The target is the energy transducer TonB from Porphyromonas: MKKALFLGLGLCLLALPGLSPDAQGQQPSSHLQQEDQKIYEVVDTEPGFPGGMSAMMKYLAENIRYPEAAVKAGKQGRVMVSFVVEADGSISHAKVARGISADLNKEALRVVRAMPKWEPGRHQGKVVRTRYVLPVVYRLK

The starting antibody Fv, numbered sequentially along each chain: VH: EVQLQESGPSLVKPSQTLSLTCSVTGVDITNPTLNWIRKFPGNKFEYMGYIFTKKVIFYNPSLKSRISFTRDTSKNQFYLKLNSVTTEDTATYYCAIERGFIWGAGTTVTVSS VL: DVVMTQSPVSLPVSLGDQASISCRSSQSLTSVFGSNYLHWFLQKPGQSPKLLIYKASNRLSGVPDRFSGSGSGTDFTFKISRVEAEDLGVYFCFQDLQEPKTFGGGTKLEIK

A model of the two together, with the target as the first chain:
């Protein structure tokens, strides 16, 4: 029984229109770090939850909270959460790229923001900032 | 080229602690998940767990509190301790990275009186 | 734990034969997005395990095209279209959808 199961494949699938210039527009005025500020959409080695898919499935099963109002209203489906895995593995710029409802969207953001650091992406031998899209699945019995 | 090499004792007495070192070249161990796996006589593998950071660790429940993992990123090494060994712990021990897809050569440890 | 059952345990072949290995899991290894978290390794005598096939059907770069994998859910198959001497060893299926990660019992590919 796989209720509220959340599954992220490393879909650095990058067609989501939710890539936000304002996340980059908040950068300090320093020009010394412009190359380090690039967010990669496609990389040689995708970022990953520490321990892999099995570890991420366990995290989601243990940490998701299905909002009671959403259960009573019969709301289900996929919340698409876009975020950046930073070069140090921290998660930043988490936002809902495609939502279901305010309560499901809020919970999907919470569970993503609560994740441990990830294994960062690599491109051409370098650790890089990488966009990741995680489908957060809410399914009723 | 990424390479992993296990090192440690080949013989350990029952009730002692088994300590193994994995030395890694070709990649900085701060980036990938660092895994331990063992193979018993009879071709049976057991995934022992992984360490990523001091706070991000998984131990197979079958090993209870007997096992611990640590790492030293300045030496590019990570470590296994297995307490209170018995003859059932006789196995070939492997370290692995990249979520268990790249393995070392393995080191055989015999537990006997 | 997810139990992984391989068959056969031993597979004697002649060079040039087709080989087929089955792996069955006690739980589905298909994620909600359709990917199968079942992988195939070969361990030759005195060597470390080497990944051949990942996510049921994807050949790792450098693996000859005579190796293939298929299946989904709980039933998976690994095939060698024409066995060569370098293919001899023990083949393992491995799942990483559920903790703890688990292995099949192995299939020894050997010459008749």
């Amino acid at each position: 029984m796989k209720k509220a199961l959340f599954l992220g494949l490393g879909l650095c699938l990058l067609a989501l229109p939710g890539l936000s210039p304002d996340a980059q527009g908040q950068q300090p005025s320093s020009h010394l770090q412009q190359e380090d500020q690039k967010i990669y959409e496609v990389v040689d080695t995708e970022p990953g939850f520490p321990g892999g898919m099995s570890a991420m499935m366990k995290y989601l099963a243990e940490n998701i909270r299905y909002p009671e109002a959403a259960v009573k209203a019969g709301k289900q489906g996929r919340v698409m959460v876009s975020f950046v895995v930073e070069a140090d593995g921290s998660i930043s710029h988490a936002k809902v790229a495609r939502g279901i409802s305010a309560d499901l969207n809020k919970e999907a953001l919470r569970v993503v923001r609560a994740m441990p650091k990830w294994e960062p992406g690599r491109h051409q031998g370098k650790v890089v900032r990488t966009r990741y899209v995680l489908p957060v699945v809410y399914r009723l019995k | 080229e990424v390479q992993l090499q296990e090192s440690g004792p080949s013989l350990v007495k029952p009730s002692q602690t088994l300590s193994l070192t994995c030395s890694v070249t070709g990649v900085d161990i701060t980036n990938p998940t660092l895994n331990w796996i063992r193979k018993f006589p009879g071709n049976k593998f057991e995934y022992m767990g992984y360490i990523f950071t001091k706070k991000v660790i998984f131990y197979n429940p079958s090993l209870k509190s007997r096992i611990s993992f640590t790492r030293d990123t300045s030496k590019n090494q990570f470590y296994l301790k297995l307490n209170s060994v018995t003859t059932e712990d006789t196995a070939t021990y492997y370290c692995a990275i990249e979520r268990g897809f790249i393995w070392g050569a393995g080191t055989t440890v015999t537990v006997s009186s | 734990d997810v139990v992984m059952t391989q068959s056969p345990v031993s597979l004697p072949v002649s060079l040039g034969d087709q080989a087929s290995i089955s792996c069955r899991s006690s739980q589905s290894l298909t994620s909600v997005f359709g990917s199968n978290y079942l992988h195939w390794f070969l361990q030759k005598p005195g060597q470390s395990p080497k990944l051949l096939i990942y996510k049921a059907s994807n050949r790792l770069s450098g693996v000859p095209d005579r190796f293939s994998g298929s299946g989904s859910g709980t039933d998976f198959t690994f095939k060698i279209s024409r066995v060569e001497a370098e293919d001899l060893g023990v083949y393992f299926c491995f799942q990483d959808l559920q903790e703890p990660k688990t292995f099949g019992g192995g299939t020894k590919l050997e010459i008749k």

All structures and binding outcomes here are computed predictions, and none was measured experimentally.

## Candidate 1: heavy 50

The first mutation was Y to R at heavy position 50, in CDR-H2. The tyrosine lay against the target's P50, G51 and A55 and hydrogen-bonded to the P50 backbone. Predicted affinity was far lower, and the starting sequence remained the working design. The complex could not be placed reliably, perhaps because a flexible, charged arginine replaces a flat ring poorly against such small, uncharged residues.

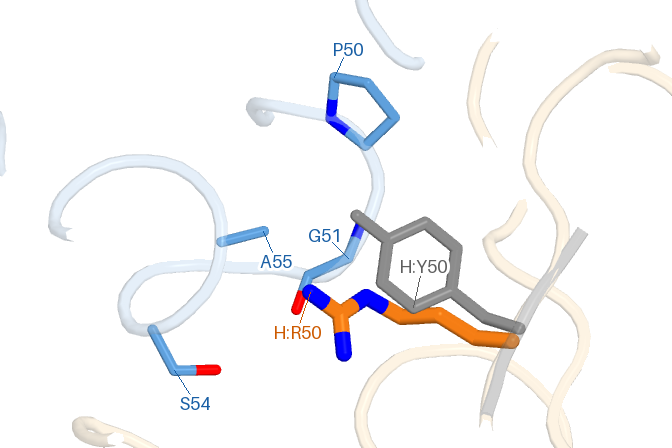
Heavy Y to R at position 50, overlaid on the earlier pose near target P50, G51 and A55, with the old side chain gray, the new one orange and target residues blue. Throughout, dashed lines are the polar contacts of just the one model drawn; only those that persist from model to model count as bonds in the text.

## Candidate 2: heavy 28 and light 99

This candidate combined D to S at heavy position 28 with E to L at light position 99. The aspartate had no lasting contact, while the CDR-L3 glutamate touched S54, A55 and K58 on a target helix and hydrogen-bonded to S54. The pair scored far above the start and became the working design.

Heavy S28 still made no lasting contact, and light L99 covered the same helical patch without the hydrogen bond. In a shifted pose, light V32 reached target V137 and light D96 gained hydrogen bonds to the backbone of target M53 and S54. Leucine may be cheaper to bury here than glutamate, though neither mutation was tested alone.

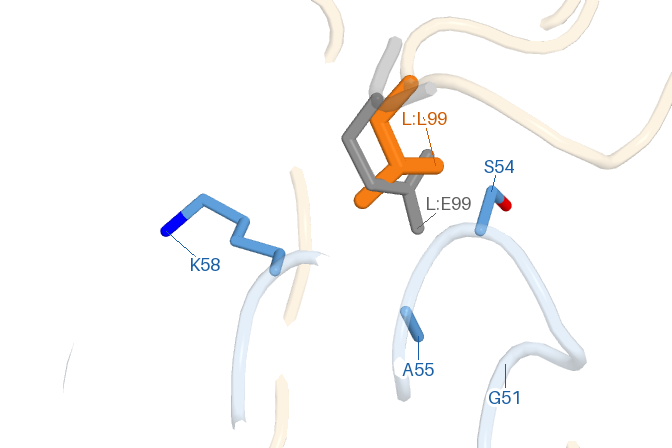
Light E to L at position 99, with target S54, A55 and K58.

## Candidate 3: heavy 99

Next came R to L at heavy position 99, in CDR-H3. The arginine touched target G52, formed a salt bridge with E119 and hydrogen-bonded to the E46 backbone. Predicted affinity was about unchanged, so the arginine stayed. The pose shifted and leucine rested on target G51, G52 and E119, suggesting that nonpolar contact could make up for the polar bonds.

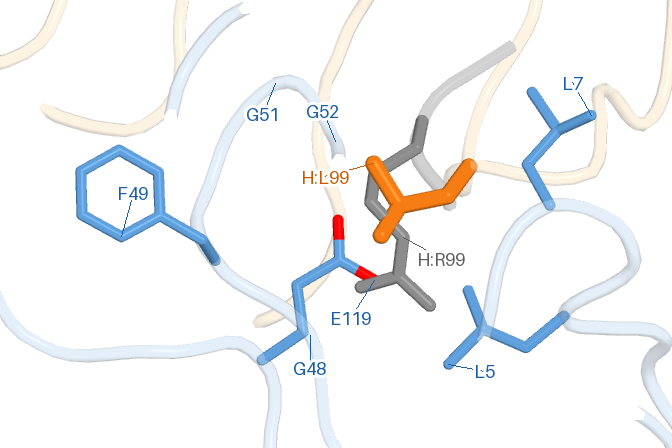
Heavy R to L at position 99, with target G51, G52 and E119.

## Candidate 4: heavy 33 and light 33

Here T to D at heavy position 33 accompanied F to I at light position 33. The threonine hydrogen-bonded to target E119 and the G51 backbone, and the phenylalanine sat against target M53, L134 and P135. This was a much poorer predicted binder and was dropped.

The pose moved, with both heavy D33 and heavy E98 near the like-charged target E119. Light I33 touched target L11 and P135 but not M53 or L134, and heavy N31, Y50 and V56 also lost contacts. Charge repulsion, loss of the ring, or both could be responsible.

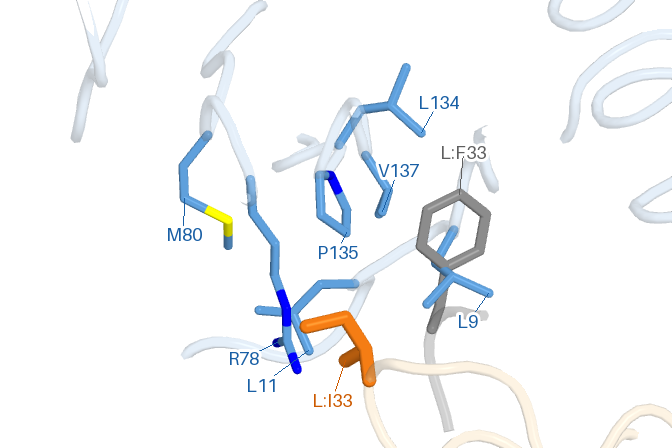
Light F to I at position 33, with target L11, L134 and P135.

## Candidate 5: heavy 31 and 50

The heavy chain took N to Q at position 31 and Y to V at position 50. The asparagine had touched target P120, and the tyrosine G51 and A55. By the model, binding became far less likely, and both mutations were discarded. No dependable pose emerged. Valine may be too short to stand in for the ring, although the glutamine could share the blame.

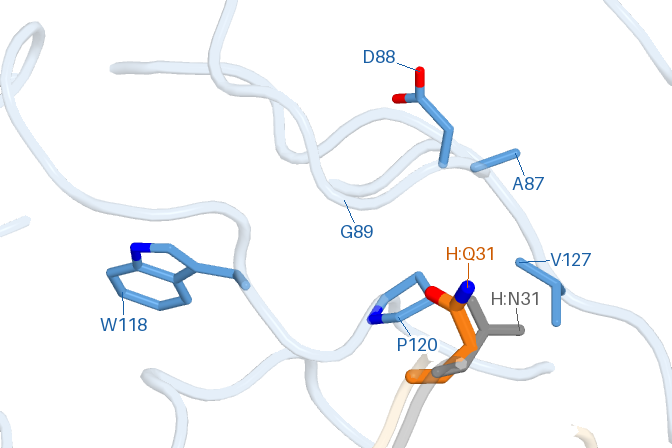
Heavy N to Q at position 31, overlaid on the earlier pose near target W118 and P120.

## Candidate 6: heavy 98 and light 99

The mutations were E to W at heavy position 98 and L to V at light position 99. The CDR-H3 glutamate formed a salt bridge with target R122, and the leucine covered target S54, A55 and K58. The candidate scored far below the working design and was set aside. Its placement was uncertain. Tryptophan removes a charge partner and valine shortens a contacting side chain, so either could have mattered.

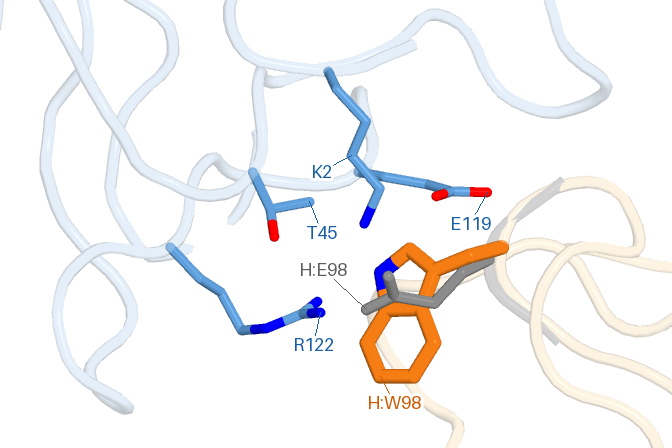
Heavy E to W at position 98, overlaid on the earlier pose near target E119 and R122.

## Candidate 7: heavy 98 and light 54

E to Q at heavy position 98, the partner of target R122, was paired with Y to Q at light position 54, a framework site with no persistent target contact. Together they were expected to hurt badly, and neither was kept. The model found no convincing arrangement. The lost salt bridge was a plausible cause, but the framework mutation confounded the comparison.

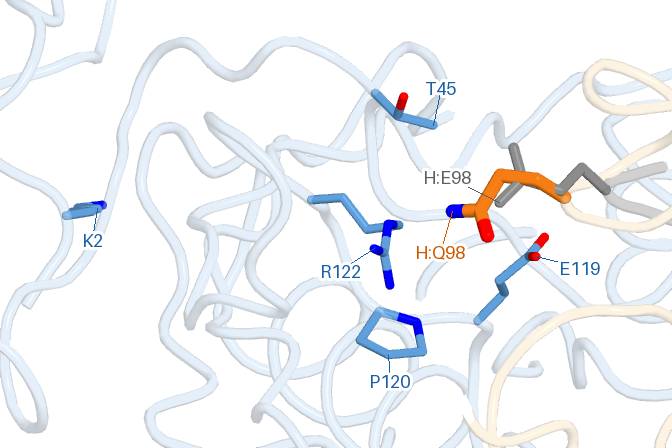
Heavy E to Q at position 98, with target E119, P120 and R122.

## Candidate 8: heavy 98

This time E to Q at heavy position 98 was made alone, again replacing the residue paired with target R122. Predicted affinity fell sharply, so the glutamate stayed. The pose was again unreliable. Glutamine has nearly the same shape, which points to the negative charge as the important feature. Its loss could also have been enough to account for the previous two results.

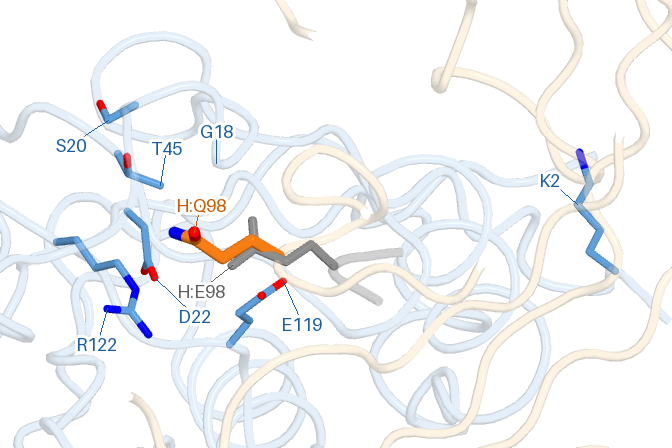
Heavy E to Q at position 98, with target T45, E119 and R122.

## Candidate 9: heavy 101 and light 32

This candidate carried F to E at heavy position 101 and V to F at light position 32. The heavy phenylalanine had no regular contact, while the CDR-L1 valine touched target V137 and hydrogen-bonded to R78 through its own backbone. Predicted affinity was higher, and both mutations entered the working design.

Light F32 kept those contacts and added target M57. The pose shifted, heavy R99 left target G52, and heavy E101 made no regular contact. The ring probably filled more of the hydrophobic surface between the target's helix and strand, although its contribution was not isolated.

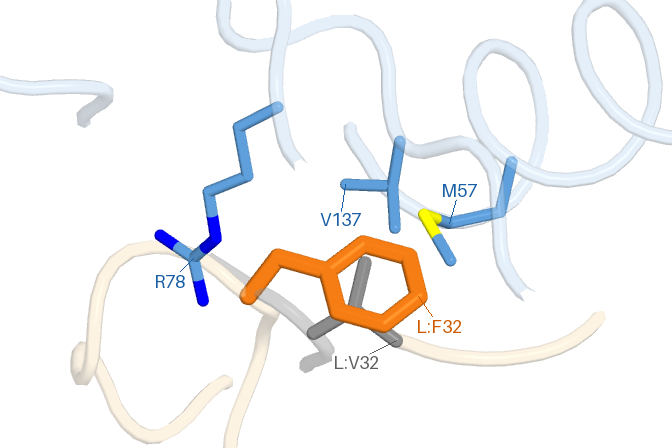
Light V to F at position 32, with target M57, R78 and V137.

## Candidate 10: light 96

The mutation was D to F at light position 96, in CDR-L3. The aspartate hydrogen-bonded to the backbone of target M53 and S54 and to the S54 side chain, and also made a backbone-to-backbone bond with S54. The variant was a far poorer predicted binder and was not retained. It had no well-defined pose, plausibly because a bulky ring cannot reproduce the aspartate's side-chain hydrogen bonds.

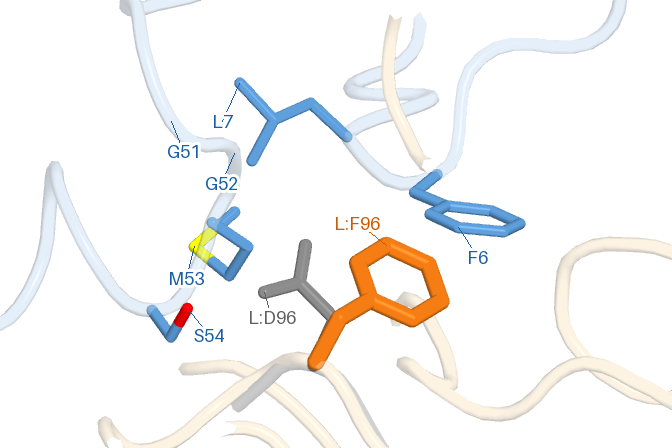
Light D to F at position 96, overlaid on the earlier pose near target G52, M53 and S54.

## Candidate 11: light 96

The same aspartate, bonded to target M53 and S54, was next changed from D to N at light position 96. This scored far below the working design, which kept D96.

Asparagine retained only the backbone-to-backbone bond with target S54, and light K101 lost its hydrogen bond to the target G51 backbone. M53 and S54 begin a helix, where exposed backbone NH groups favor a negative charge. A carboxylate capping that helix would explain why neither replacement served.

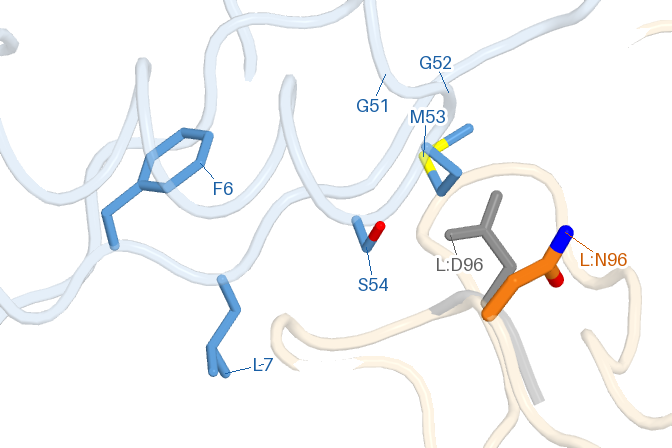
Light D to N at position 96, with target G51, M53 and S54.

## Candidate 12: heavy 99 and light 101

R to S at heavy position 99 came with K to R at light position 101. The arginine had bonded to target E119 and the E46 backbone, and the lysine to the target G51 backbone. The combination was expected to hurt and was left behind.

Heavy S99 had no stable contact, while light R101 kept the G51 bond. The pose shifted, costing light D96 a hydrogen bond to the target S54 backbone. Unlike leucine, serine may be too small to compensate for the arginine, or the bulkier light R101 may have disturbed its neighbors.

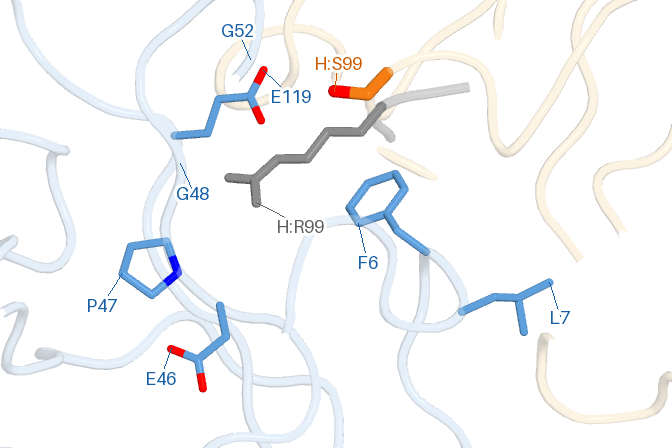
Heavy R to S at position 99, with target E46, G52 and E119.

## Candidate 13: light 32 and 101

The light chain received F to Y at position 32 and K to A at position 101. The phenylalanine contacted target M57, V137 and R78, and the lysine hydrogen-bonded to the target G51 backbone. The model rated binding much less likely, so the working design stood. No pose could be trusted. Alanine cannot make the lysine's bond, and tyrosine brings a hydroxyl to a hydrophobic patch, but their effects could not be separated.

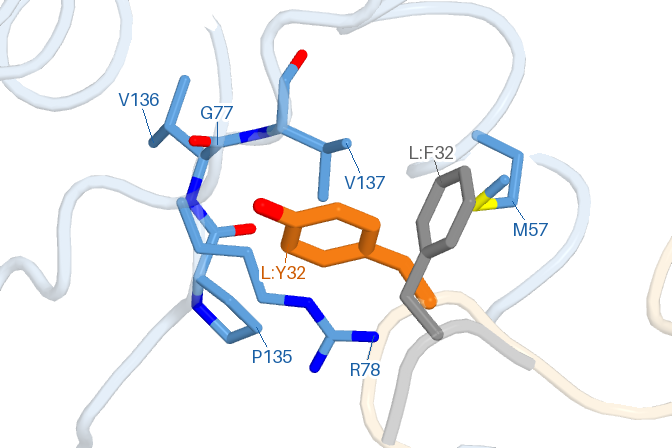
Light F to Y at position 32, overlaid on the earlier pose near target M57, R78 and V137.

## Candidate 14: light 39 and 99

These mutations were H to N at light position 39 and L to I at light position 99. The CDR-L1 histidine had no consistent target contact, and the leucine lay on target S54, A55 and K58. Predicted affinity was much lower, and neither was adopted. The docking was uncertain. A beta-branched residue may fit the helix poorly, or the histidine may support the antibody's loops. Like valine earlier, isoleucine was never tested alone.

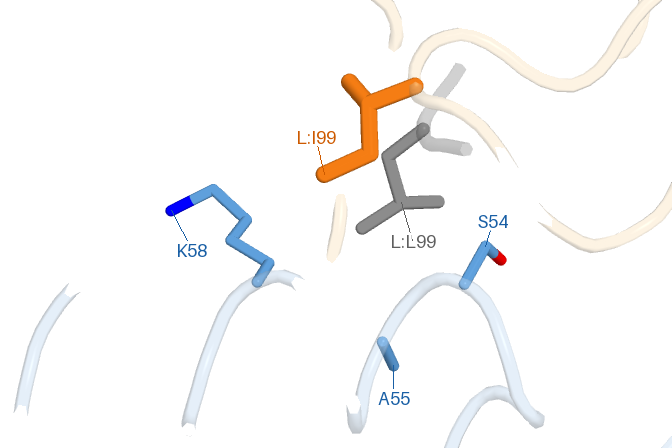
Light L to I at position 99, overlaid on the earlier pose near target S54, A55 and K58.

## Candidate 15: heavy 32

The mutation was P to K at heavy position 32, in CDR-H1, where the proline only grazed target E119. The candidate was a better predicted binder and became the working design.

The contacts did not explain this. Heavy K32 sat near the like-charged target R122, heavy E98 came close to target E119, and heavy R99 lost its salt bridge with E119. Removing proline may have relaxed the loop, but that is speculation.

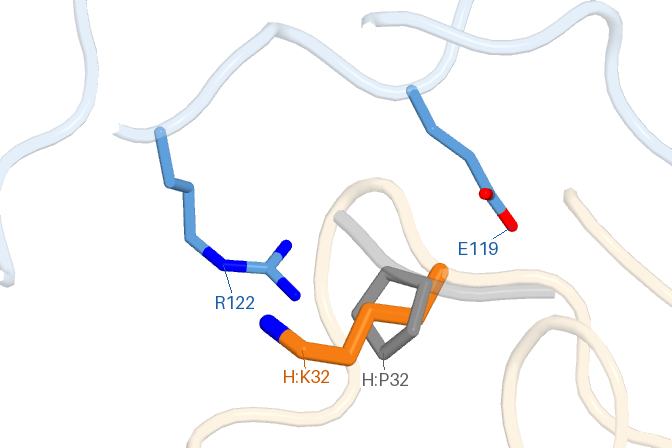
Heavy P to K at position 32, with target E119 and R122.

## The resulting design

Candidate 15 was the best overall, with a confidently modelled interface and predicted affinity far above the start. It carried heavy S28, K32 and E101, and light F32 and L99.

Its sequence: VH: EVQLQESGPSLVKPSQTLSLTCSVTGVSITNKTLNWIRKFPGNKFEYMGYIFTKKVIFYNPSLKSRISFTRDTSKNQFYLKLNSVTTEDTATYYCAIERGEIWGAGTTVTVSS VL: DVVMTQSPVSLPVSLGDQASISCRSSQSLTSFFGSNYLHWFLQKPGQSPKLLIYKASNRLSGVPDRFSGSGSGTDFTFKISRVEAEDLGVYFCFQDLQLPKTFGGGTKLEIK

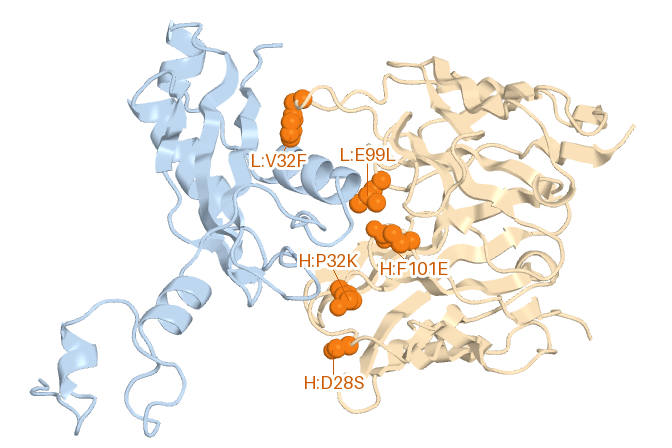
The whole final complex, with the target pale blue, the binder pale orange and side chains that differ from the start as orange spheres.

## What this target wants

The predictions most clearly favor two acidic side chains: heavy E98 against target R122, and light D96 at the start of the target's M53–S54 helix. Even the matching amides were strongly disfavored.

They also favor hydrophobic coverage by the light chain, though this evidence came from paired mutations. Light F32 lay on target M57, L60, L134, P135 and V137, light F33 on M53, Y132, L134 and P135, and light L99 on S54, A55 and K58.

On the target's loops, the preferred design kept aromatic heavy Y50 and F52 around P50, neutral heavy T33 bonded to E119, and a hydrogen-bond donor at light 101 for the G51 backbone. Heavy 99 accepted arginine or leucine, and its salt bridge appeared dispensable. Lysine was favored over proline at heavy 32, for unclear reasons.

The predictions argue against neutralizing either key acid or putting arginine at heavy 50. More tentatively, they discourage an acid at heavy 33 and beta-branched residues at light 99.